Substitutions in a minibinder against dihydrodipicolinate reductase

Target, dihydrodipicolinate reductase from Alphaproteobacteria (possibly one domain of it): MRRFFALGLAAALGACATGGGGDRSPRSAALVGQTLEVRTAAGQVSTLRLGDGGAVTARFGGREVAGRWAMDGDELCFTWSGNFRECWPYAVPLRRGQTRAITSDRGNKVQVTAR

Starting binder, 94 residues: MKSYSREELAELYARLEIRQAKALGGDEAEEAIKKEAKSMSKWELSILHHGDYEYLKQALEKGVDLSSYGFSKEEVEEFVKEFEEYIAAEEANQ

Predicted structure:
Amino acid sequence: MRRFFALGLAAALGACATGGGGDRSPRSAALVGQTLEVRTAAGQVSTLRLGDGGAVTARFGGREVAGRWAMDGDELCFTWSGNFRECWPYAVPLRRGQTRAITSDRGNKVQVTAR
Amino acid sequence: MKSYSREELAELYARLEIRQAKALGGDEAEEAIKKEAKSMSKWELSILHHGDYEYLKQALEKGVDLSSYGFSKEEVEEFVKEFEEYIAAEEANQ
Repeated sequence: MRRFFALGLAAALGACATGGGGDRSPRSAALVGQTLEVRTAAGQVSTLRLGDGGAVTARFGGREVAGRWAMDGDELCFTWSGNFRECWPYAVPLRRGQTRAITSDRGNKVQVTAR
Repeated sequence: MKSYSREELAELYARLEIRQAKALGGDEAEEAIKKEAKSMSKWELSILHHGDYEYLKQALEKGVDLSSYGFSKEEVEEFVKEFEEYIAAEEANQ
């Protein structure tokens, strides 16, 4: 059932036309290649893979969703299909193996572990 | 100002997925989808719902026939309306 239109894959295929224009700051460059495991109160573990050029892939169980990421000041901000933006406080990026409780600007509470 | 609970978002997810699974001839997926929905956070559900809304809205506007996925035009209109209400409420709470 990976072809369910509910997976939102169409936005992923068209979203990266400007993928070469990502933030080039030393802070952002240090995040490229980071994998973040996300645990929520509901107990599911998901992953975000921060790619070069501001690309991000989220995996929720068997689903993949593509989006964009960038540092905006001290926040790590994501943009998903439908112009859905969500930012995490991230003034000090996680180091490999560290876990941090984050409340997003939309009120979502997650526990994030860098790999 | 309406705030959607995790349970309300999970129910919307499950209704959409179950309807699609039934169109593919499988009622056995219903319990698995309901169990999956119970494990999903508002964070995950918000991302998926915005994507689903964009897809269904575009399909409706362009006249794309989704009957092979089990949706009549009327059902697509109903889901789009529900997603629009959720997204509008979310935007009002930003």

The site combines target strands bearing Gln44, Ser46, Phe60, Arg63, Trp80, Phe84 and Glu86 with loops that include the N-terminal stretch around Phe5. All structures and outcomes here are computed predictions, unverified by measurement.

Each step alters the reference, meaning the best design so far. Substituted residues always belong to the binder, and the partners they contact belong to the target.

Step 1. Problem: Loop residue Met40 only grazes target Ala42 and Gln44. Does Met40 to Leu give the target a stronger predicted partner? Solution: No, a weaker one. Leucine reaches target Phe60, but binder Trp43 leaves that ring and binder Glu44 loses its hydrogen bond to target Gln44. The branched side chain may unsettle its neighbours.

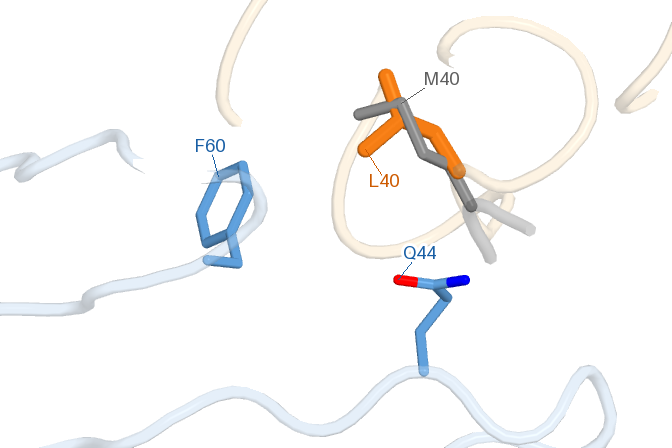
Met40 to Leu near target Gln44 and Phe60, with the old side chain gray, the new one orange and target residues blue. The close-ups each come from a single predicted structure, whose polar contacts are dashed; the text counts only contacts that most of the models share.

Step 2. Problem: Tyr13 hydrogen-bonds to target Arg63, Leu16 and Tyr69 touch Phe5, and Glu44 bonds to Gln44 and Ser46. Is predicted binding worse after Tyr13 to Asn, Leu16 to Met, Glu44 to Thr and Tyr69 to Ser? Solution: Yes, far worse, with no reliable placement on the target. Three side chains shorten and probably fall short of their partners, though none can be blamed alone.

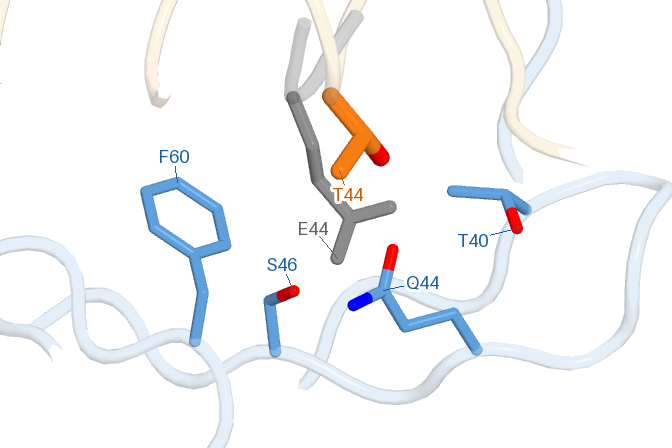
Glu44 to Thr, with target Thr40, Gln44, Ser46 and Phe60.

Step 3. Problem: Ala29 in helix 2 has no steady partner, Met40 and Glu44 sit as before, and Gln94 touches target Arg106. Do Ala29 to Leu, Met40 to Leu, Glu44 to Gln and Gln94 to Met compromise modelled binding? Solution: No, they improve it, and this becomes the reference. The binder shifts, and its Gln44 hydrogen-bonds to target Ser46 and the Val45 backbone. Leu40 meets Phe60, Met94 keeps Arg106, and Leu29 still lacks a partner. Since Leu40 alone hurt, the gain presumably depends on its companions.

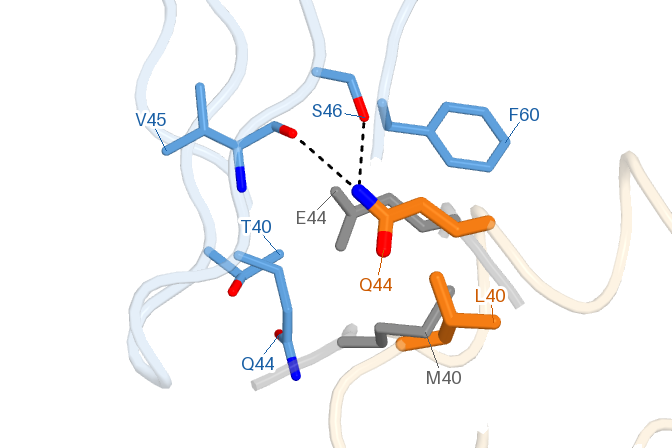
Glu44 to Gln and Met40 to Leu, with target Gln44, Val45, Ser46 and Phe60.

Step 4. Problem: Leu40 and Leu48 rest on target Phe60, with Leu48 also on Arg63, while Ala21 and Gln58 make little or no contact. Is a variant with Ala21 to Asp, Leu40 to Phe, Leu48 to Asn and Gln58 to Asn expected to bind worse? Solution: Yes, much worse, and its position becomes uncertain. Added bulk or polarity beside Phe60 could be responsible, but the causes are not separated.

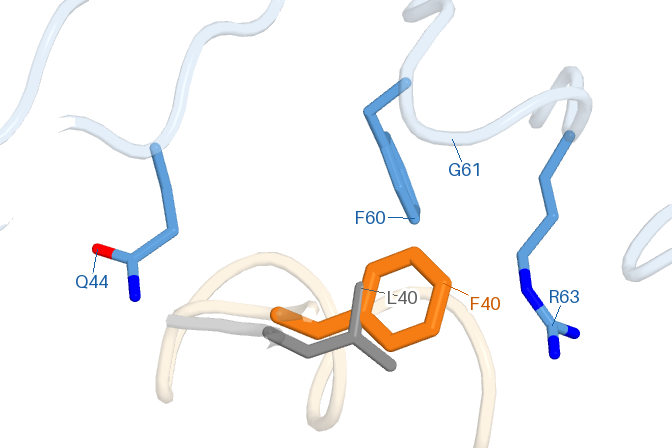
Leu40 to Phe, with target Gln44, Phe60, Gly61 and Arg63.

Step 5. Problem: Ser39, in helix 2, hydrogen-bonds through its backbone to target Gln44. What is the predicted consequence of Ser39 to Gly? Solution: Decline, and a large one, with no dependable binding arrangement. Glycine could make the same backbone bond, so its flexibility may instead loosen the end of the helix.

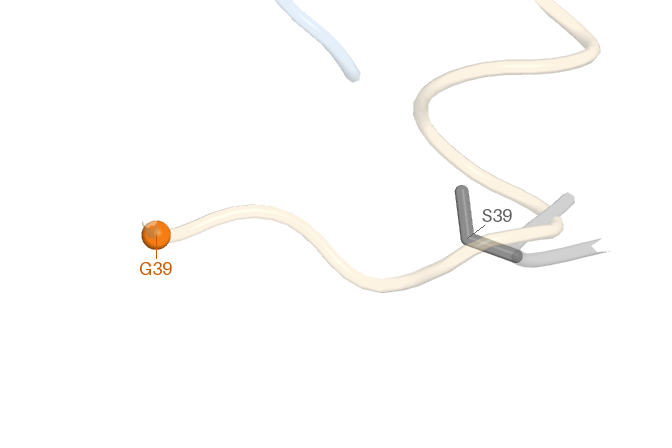
Ser39 to Gly overlaid on the reference, with no target residue close enough to draw.

Step 6. Problem: Binder Gln44 bonds to target Val45 and Ser46, Ile47 nestles against Val65, Trp80 and Phe84, Tyr55 touches Leu9, and Met94 touches Arg106. Is computed binding worse or better with Gln44 to Tyr, Ile47 to Tyr, Tyr55 to Leu and Met94 to Gln? Solution: Far worse, and no trustworthy complex emerges. Two new rings may overcrowd the face of helix 3, although the other substitutions could contribute.

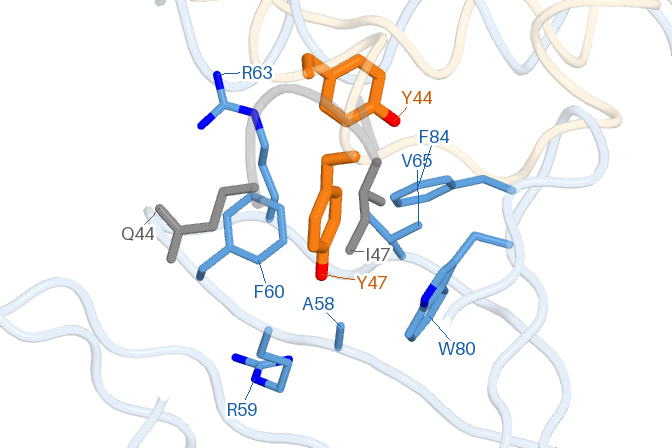
Ile47 to Tyr and Gln44 to Tyr overlaid on the reference, with target Phe60, Val65, Trp80 and Phe84.

Step 7. Problem: Glu54, in helix 3, lies against target Gly82 and hydrogen-bonds to its backbone. Does Glu54 to Asn make a stronger predicted partner? Solution: Yes, and it is carried forward. Asparagine bonds to the backbone of target Ser81, binder Ile47 also bonds to Ser81, and binder Trp43 gains target Phe84. The shorter, neutral side chain probably lets the helix settle, outweighing a lost salt bridge from binder Glu90 to target Arg106.

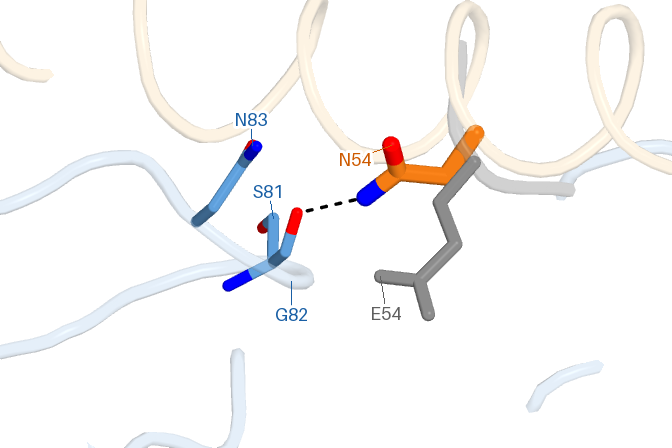
Glu54 to Asn, with target Ser81, Gly82 and Asn83.

Step 8. Problem: Gln20, in helix 1, lies along target Arg3, Phe4 and Phe5, hydrogen-bonding to the backbone of both phenylalanines. Does the binder fare worse in the model after Gln20 to Tyr? Solution: Yes, it binds worse. Tyrosine touches target Met1, Arg3 and Phe4 but makes neither bond, and binder Tyr55 loses Phe5. An amide, able to both donate and accept, seems better suited to this exposed backbone.

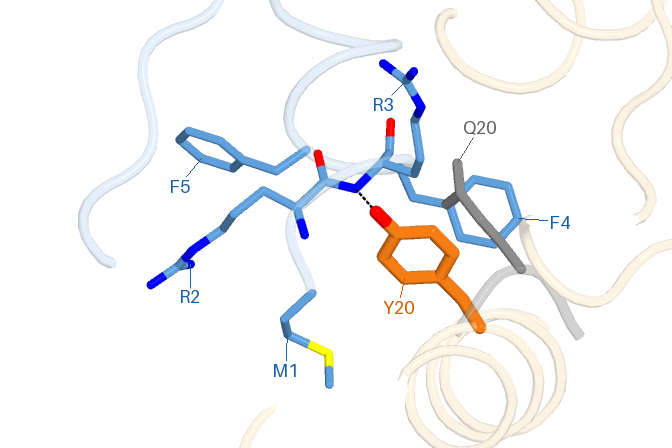
Gln20 to Tyr, with target Met1 through Phe5.

Step 9. Problem: Binder Ser46, in helix 3, sits against target Phe84. Does Ser46 to Ala compromise predicted binding? Solution: No, it is an improvement and becomes the reference. Alanine keeps Phe84, binder His50 gains target Gly82, and binder Ile33 gains target Met1, while the bonds to Ser81 rearrange. Alanine favours helices, and its methyl likely suits an aromatic face better than a hydroxyl does.

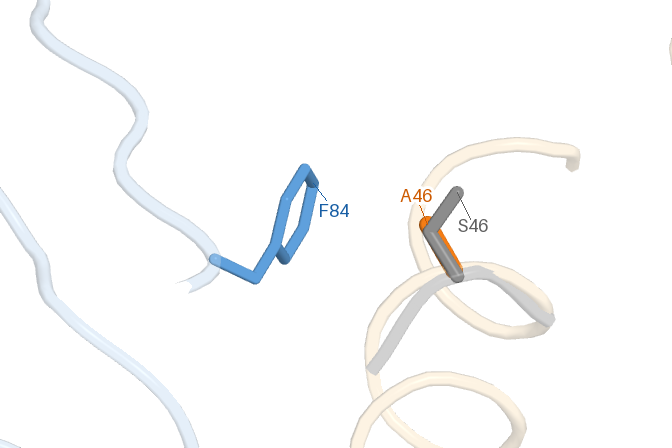
Ser46 to Ala, with target Phe84.

Step 10. Problem: Asp52, in helix 3, forms a salt bridge with target Arg3 and touches Phe5. Is the Asp52 to Trp variant expected to bind worse? Solution: Yes, far worse. Tryptophan merely brushes target Leu7, the binder shifts, and binder Glu17 also loses its salt bridge to Arg3. The small acid probably anchors the target's N-terminus in a way a bulky, neutral ring cannot.

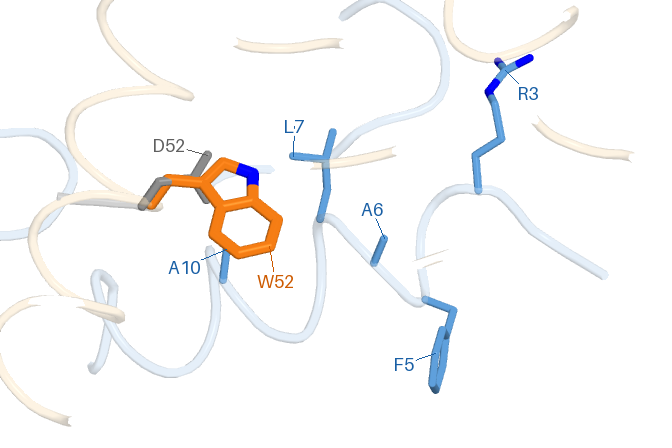
Asp52 to Trp, with target Arg3, Phe5 and Leu7.

Step 11. Problem: Gly51 grazes target Ser81, Tyr55 and Phe71 press on Phe5, Phe71 also meets Phe4, and Met94 touches Arg106. What verdict describes the modelled effect of Gly51 to His, Tyr55 to Val, Phe71 to Leu and Met94 to Gln? Solution: Decline, a steep one. His51 and Gln94 keep similar contacts, but Val55 and Leu71 hardly reach Phe4, and binder Gln20 loses both backbone bonds. Removing two rings plausibly opens the cradle for the target's phenylalanines, though neither is tested alone.

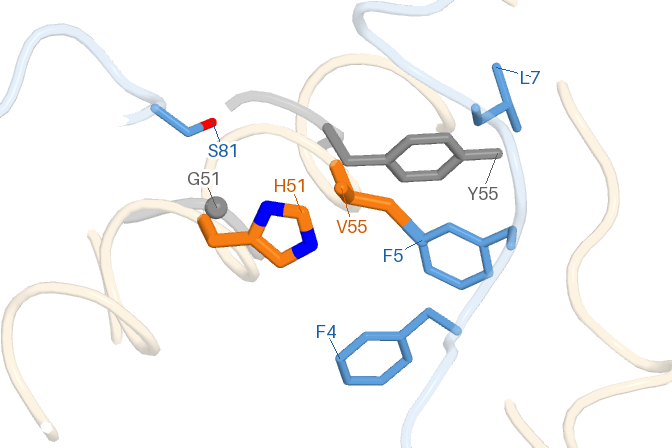
Tyr55 to Val and Gly51 to His, with target Phe4, Phe5 and Ser81.

Step 12. Problem: Ser39 bonds to target Gln44, Trp43 contacts Trp80 and Phe84 and bonds to Glu86, binder Gln44 bonds to Val45 and Ser46, and Glu82 has no steady partner. Is predicted binding worse or better with Ser39 to Gly, Trp43 to Phe, Gln44 to Glu and Glu82 to Lys? Solution: Much worse, with no credible placement. Gly39 was already damaging alone, and phenylalanine lacks the indole NH that presumably serves Glu86.

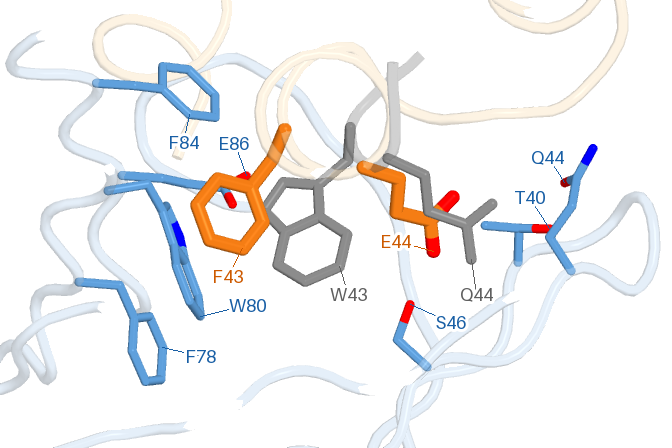
Trp43 to Phe and Gln44 to Glu overlaid on the reference, with target Ser46, Trp80, Phe84 and Glu86.

Step 13. Problem: Binder Gln44 hydrogen-bonds to target Ser46 and the Val45 backbone while resting on Phe60. Does Gln44 to Glu alone yield a stronger predicted partner? Solution: No, a far weaker one. Glutamate keeps Phe60 but loses both bonds, and binder Trp43 leaves target Trp80. Glutamate did bond to Ser46 in the starting design, but the present arrangement seems to need a neutral amide that can donate.

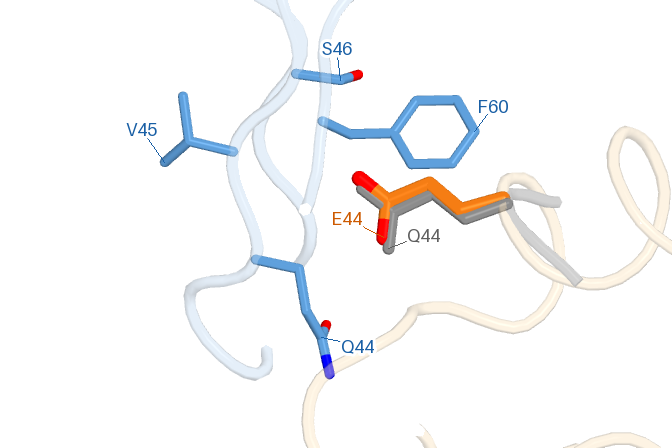
Gln44 to Glu, with target Gln44, Val45, Ser46 and Phe60.

Step 14. Problem: Ala46 lies against target Phe84. Is computed binding worse after Ala46 to Pro? Solution: Yes, by a wide margin. Proline still touches Phe84, but binder Trp43 trades target Trp80 and Phe84 for Val38 and Trp88. Lacking a backbone NH, proline probably distorts helix 3.

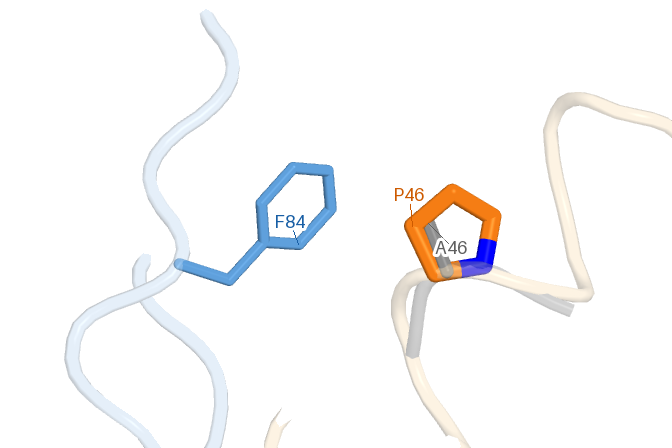
Ala46 to Pro, with target Phe84.

Step 15. Problem: Glu17 pairs with target Arg3, Trp43 contacts Trp80, Phe84 and Glu86, Phe71 meets Phe4 and Phe5, and Met94 touches Arg106. Do Glu17 to Ile, Trp43 to Tyr, Phe71 to Ile and Met94 to Gln compromise predicted binding? Solution: Yes, severely, leaving the binder's position unresolved. Both the N-terminal and the strand contacts are probably weakened, so no single cause stands out.

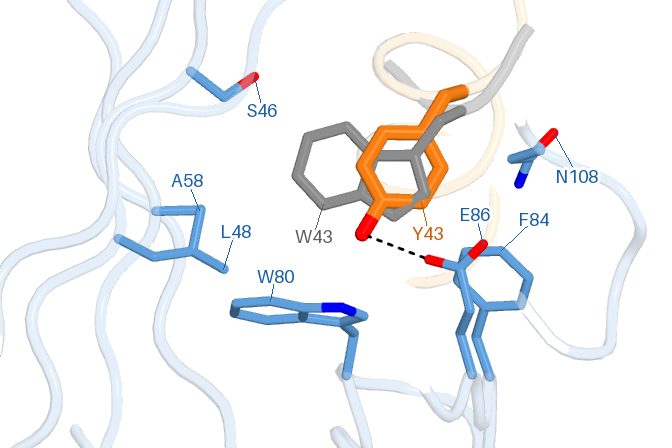
Trp43 to Tyr, with target Trp80, Phe84, Glu86 and Asn108.

Step 16. Problem: Leu40, Gln44 and Leu48 surround target Phe60, and Leu56 touches Phe5. Is a variant with Leu40 to Pro, Gln44 to Asn, Leu48 to Phe and Leu56 to Lys expected to bind worse? Solution: Yes, far worse, and it cannot be placed with confidence. A reshaped surface around Phe60 or a charge beside Phe5 could each explain this.

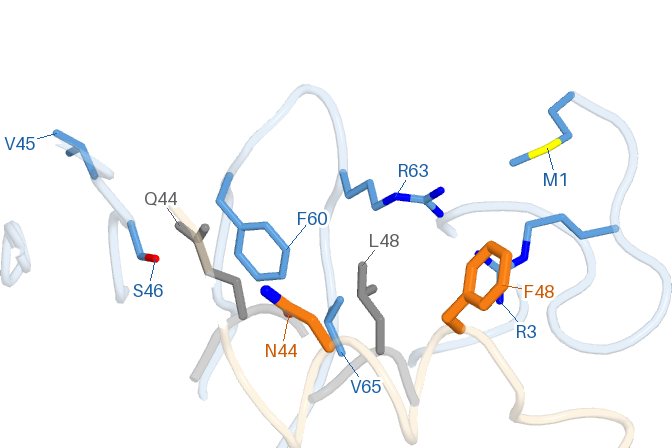
Leu48 to Phe and Gln44 to Asn overlaid on the reference, with target Val45, Ser46, Phe60 and Arg63.

Step 17. Problem: Ile47, in helix 3, fits among target Phe60, Val65, Trp80 and Phe84. What does Ile47 to Asn do to predicted binding? Solution: Decline, a drastic one, with no convincing complex. This hydrophobic pocket likely offers a polar amide nothing to repay the water it must shed.

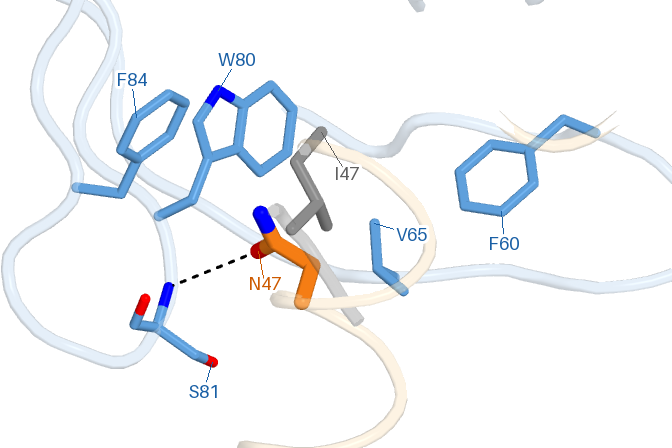
Ile47 to Asn, with target Phe60, Val65, Trp80 and Phe84.

Step 18. Problem: Glu17 pairs with target Arg3, Leu24 contacts Arg2 and Phe4, Tyr55 touches Phe5, and Met94 touches Arg106. Is modelled binding worse or better with Glu17 to Met, Leu24 to Lys, Tyr55 to Val and Met94 to Gln? Solution: Far worse. The binder shifts: Lys24 meets target Phe5, Val55 moves to Leu9 and Ala10, and Met17 and Gln94 make only glancing contact. Together they appear to undo the hold on the N-terminus.

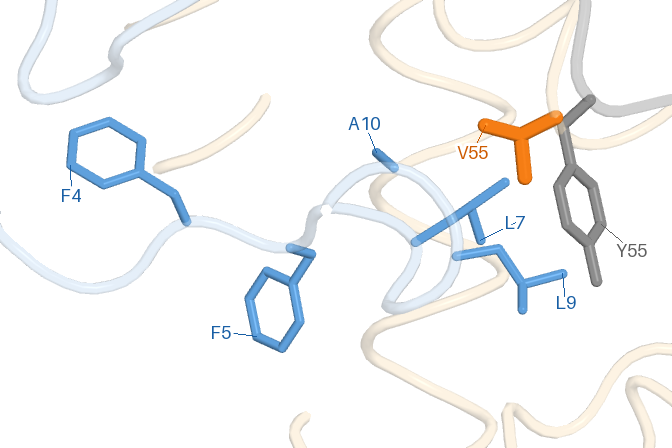
Tyr55 to Val, with target Phe4, Phe5, Leu9 and Ala10.

Step 19. Problem: Tyr53, in helix 3, has no steady target contact. Does Tyr53 to Leu give a stronger predicted partner? Solution: No, a much weaker one. Leucine has no partner either, yet binder Gln20 loses its bond to target Phe5 and binder Trp43 leaves target Phe84. Direct contacts do not explain this; the tyrosine may support the binder's own fold.

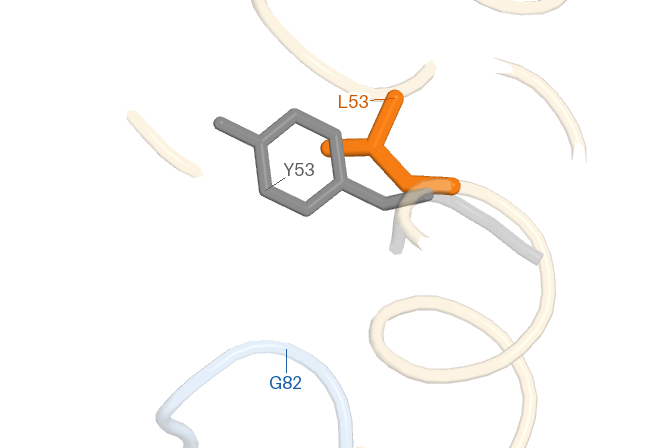
Tyr53 to Leu, with target Gly82.

The best design comes from step 9 and is predicted to bind far better than the start, with a confidently modelled interface. It carries Ala29 to Leu, Met40 to Leu, Glu44 to Gln, Ser46 to Ala, Glu54 to Asn and Gln94 to Met.

Final binder: MKSYSREELAELYARLEIRQAKALGGDELEEAIKKEAKSLSKWQLAILHHGDYNYLKQALEKGVDLSSYGFSKEEVEEFVKEFEEYIAAEEANM

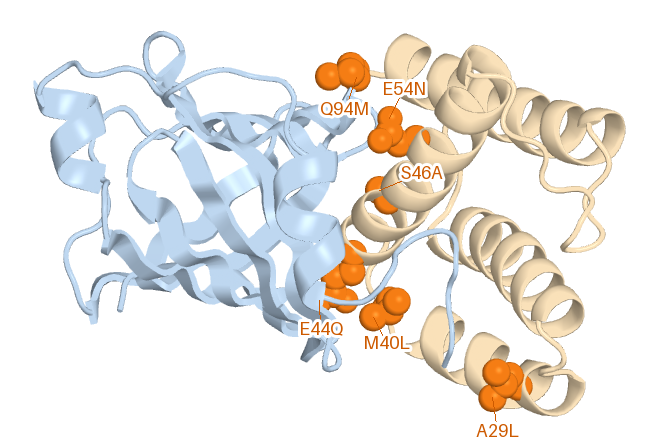
The whole final complex, with the target pale blue, the binder pale orange and side chains that differ from the start as orange spheres.

Against the target's strands and the adjoining turn, the predictions favor a helix presenting hydrophobic Ile47 to the aromatic pocket, small Ala46 to Phe84, and neutral amides at binder positions 44 and 54 for hydrogen bonding. Binder Trp43 and the leucines at 40 and 48 complete this face, though the evidence for keeping them comes from combined substitutions.

At the target's N-terminus, the predictions favor binder Gln20 for the exposed backbone and acidic Asp52 for Arg3. Less directly, they support binder Glu17 for the same arginine, and rings at binder positions 55 and 71 around target Phe4 and Phe5.

On the binder, they argue against glycine at 39, proline at 46, an acid at 44, a polar residue at 47 and bulky rings at 20 or 52. They also favor keeping Tyr53, even though it has no steady contact with the target.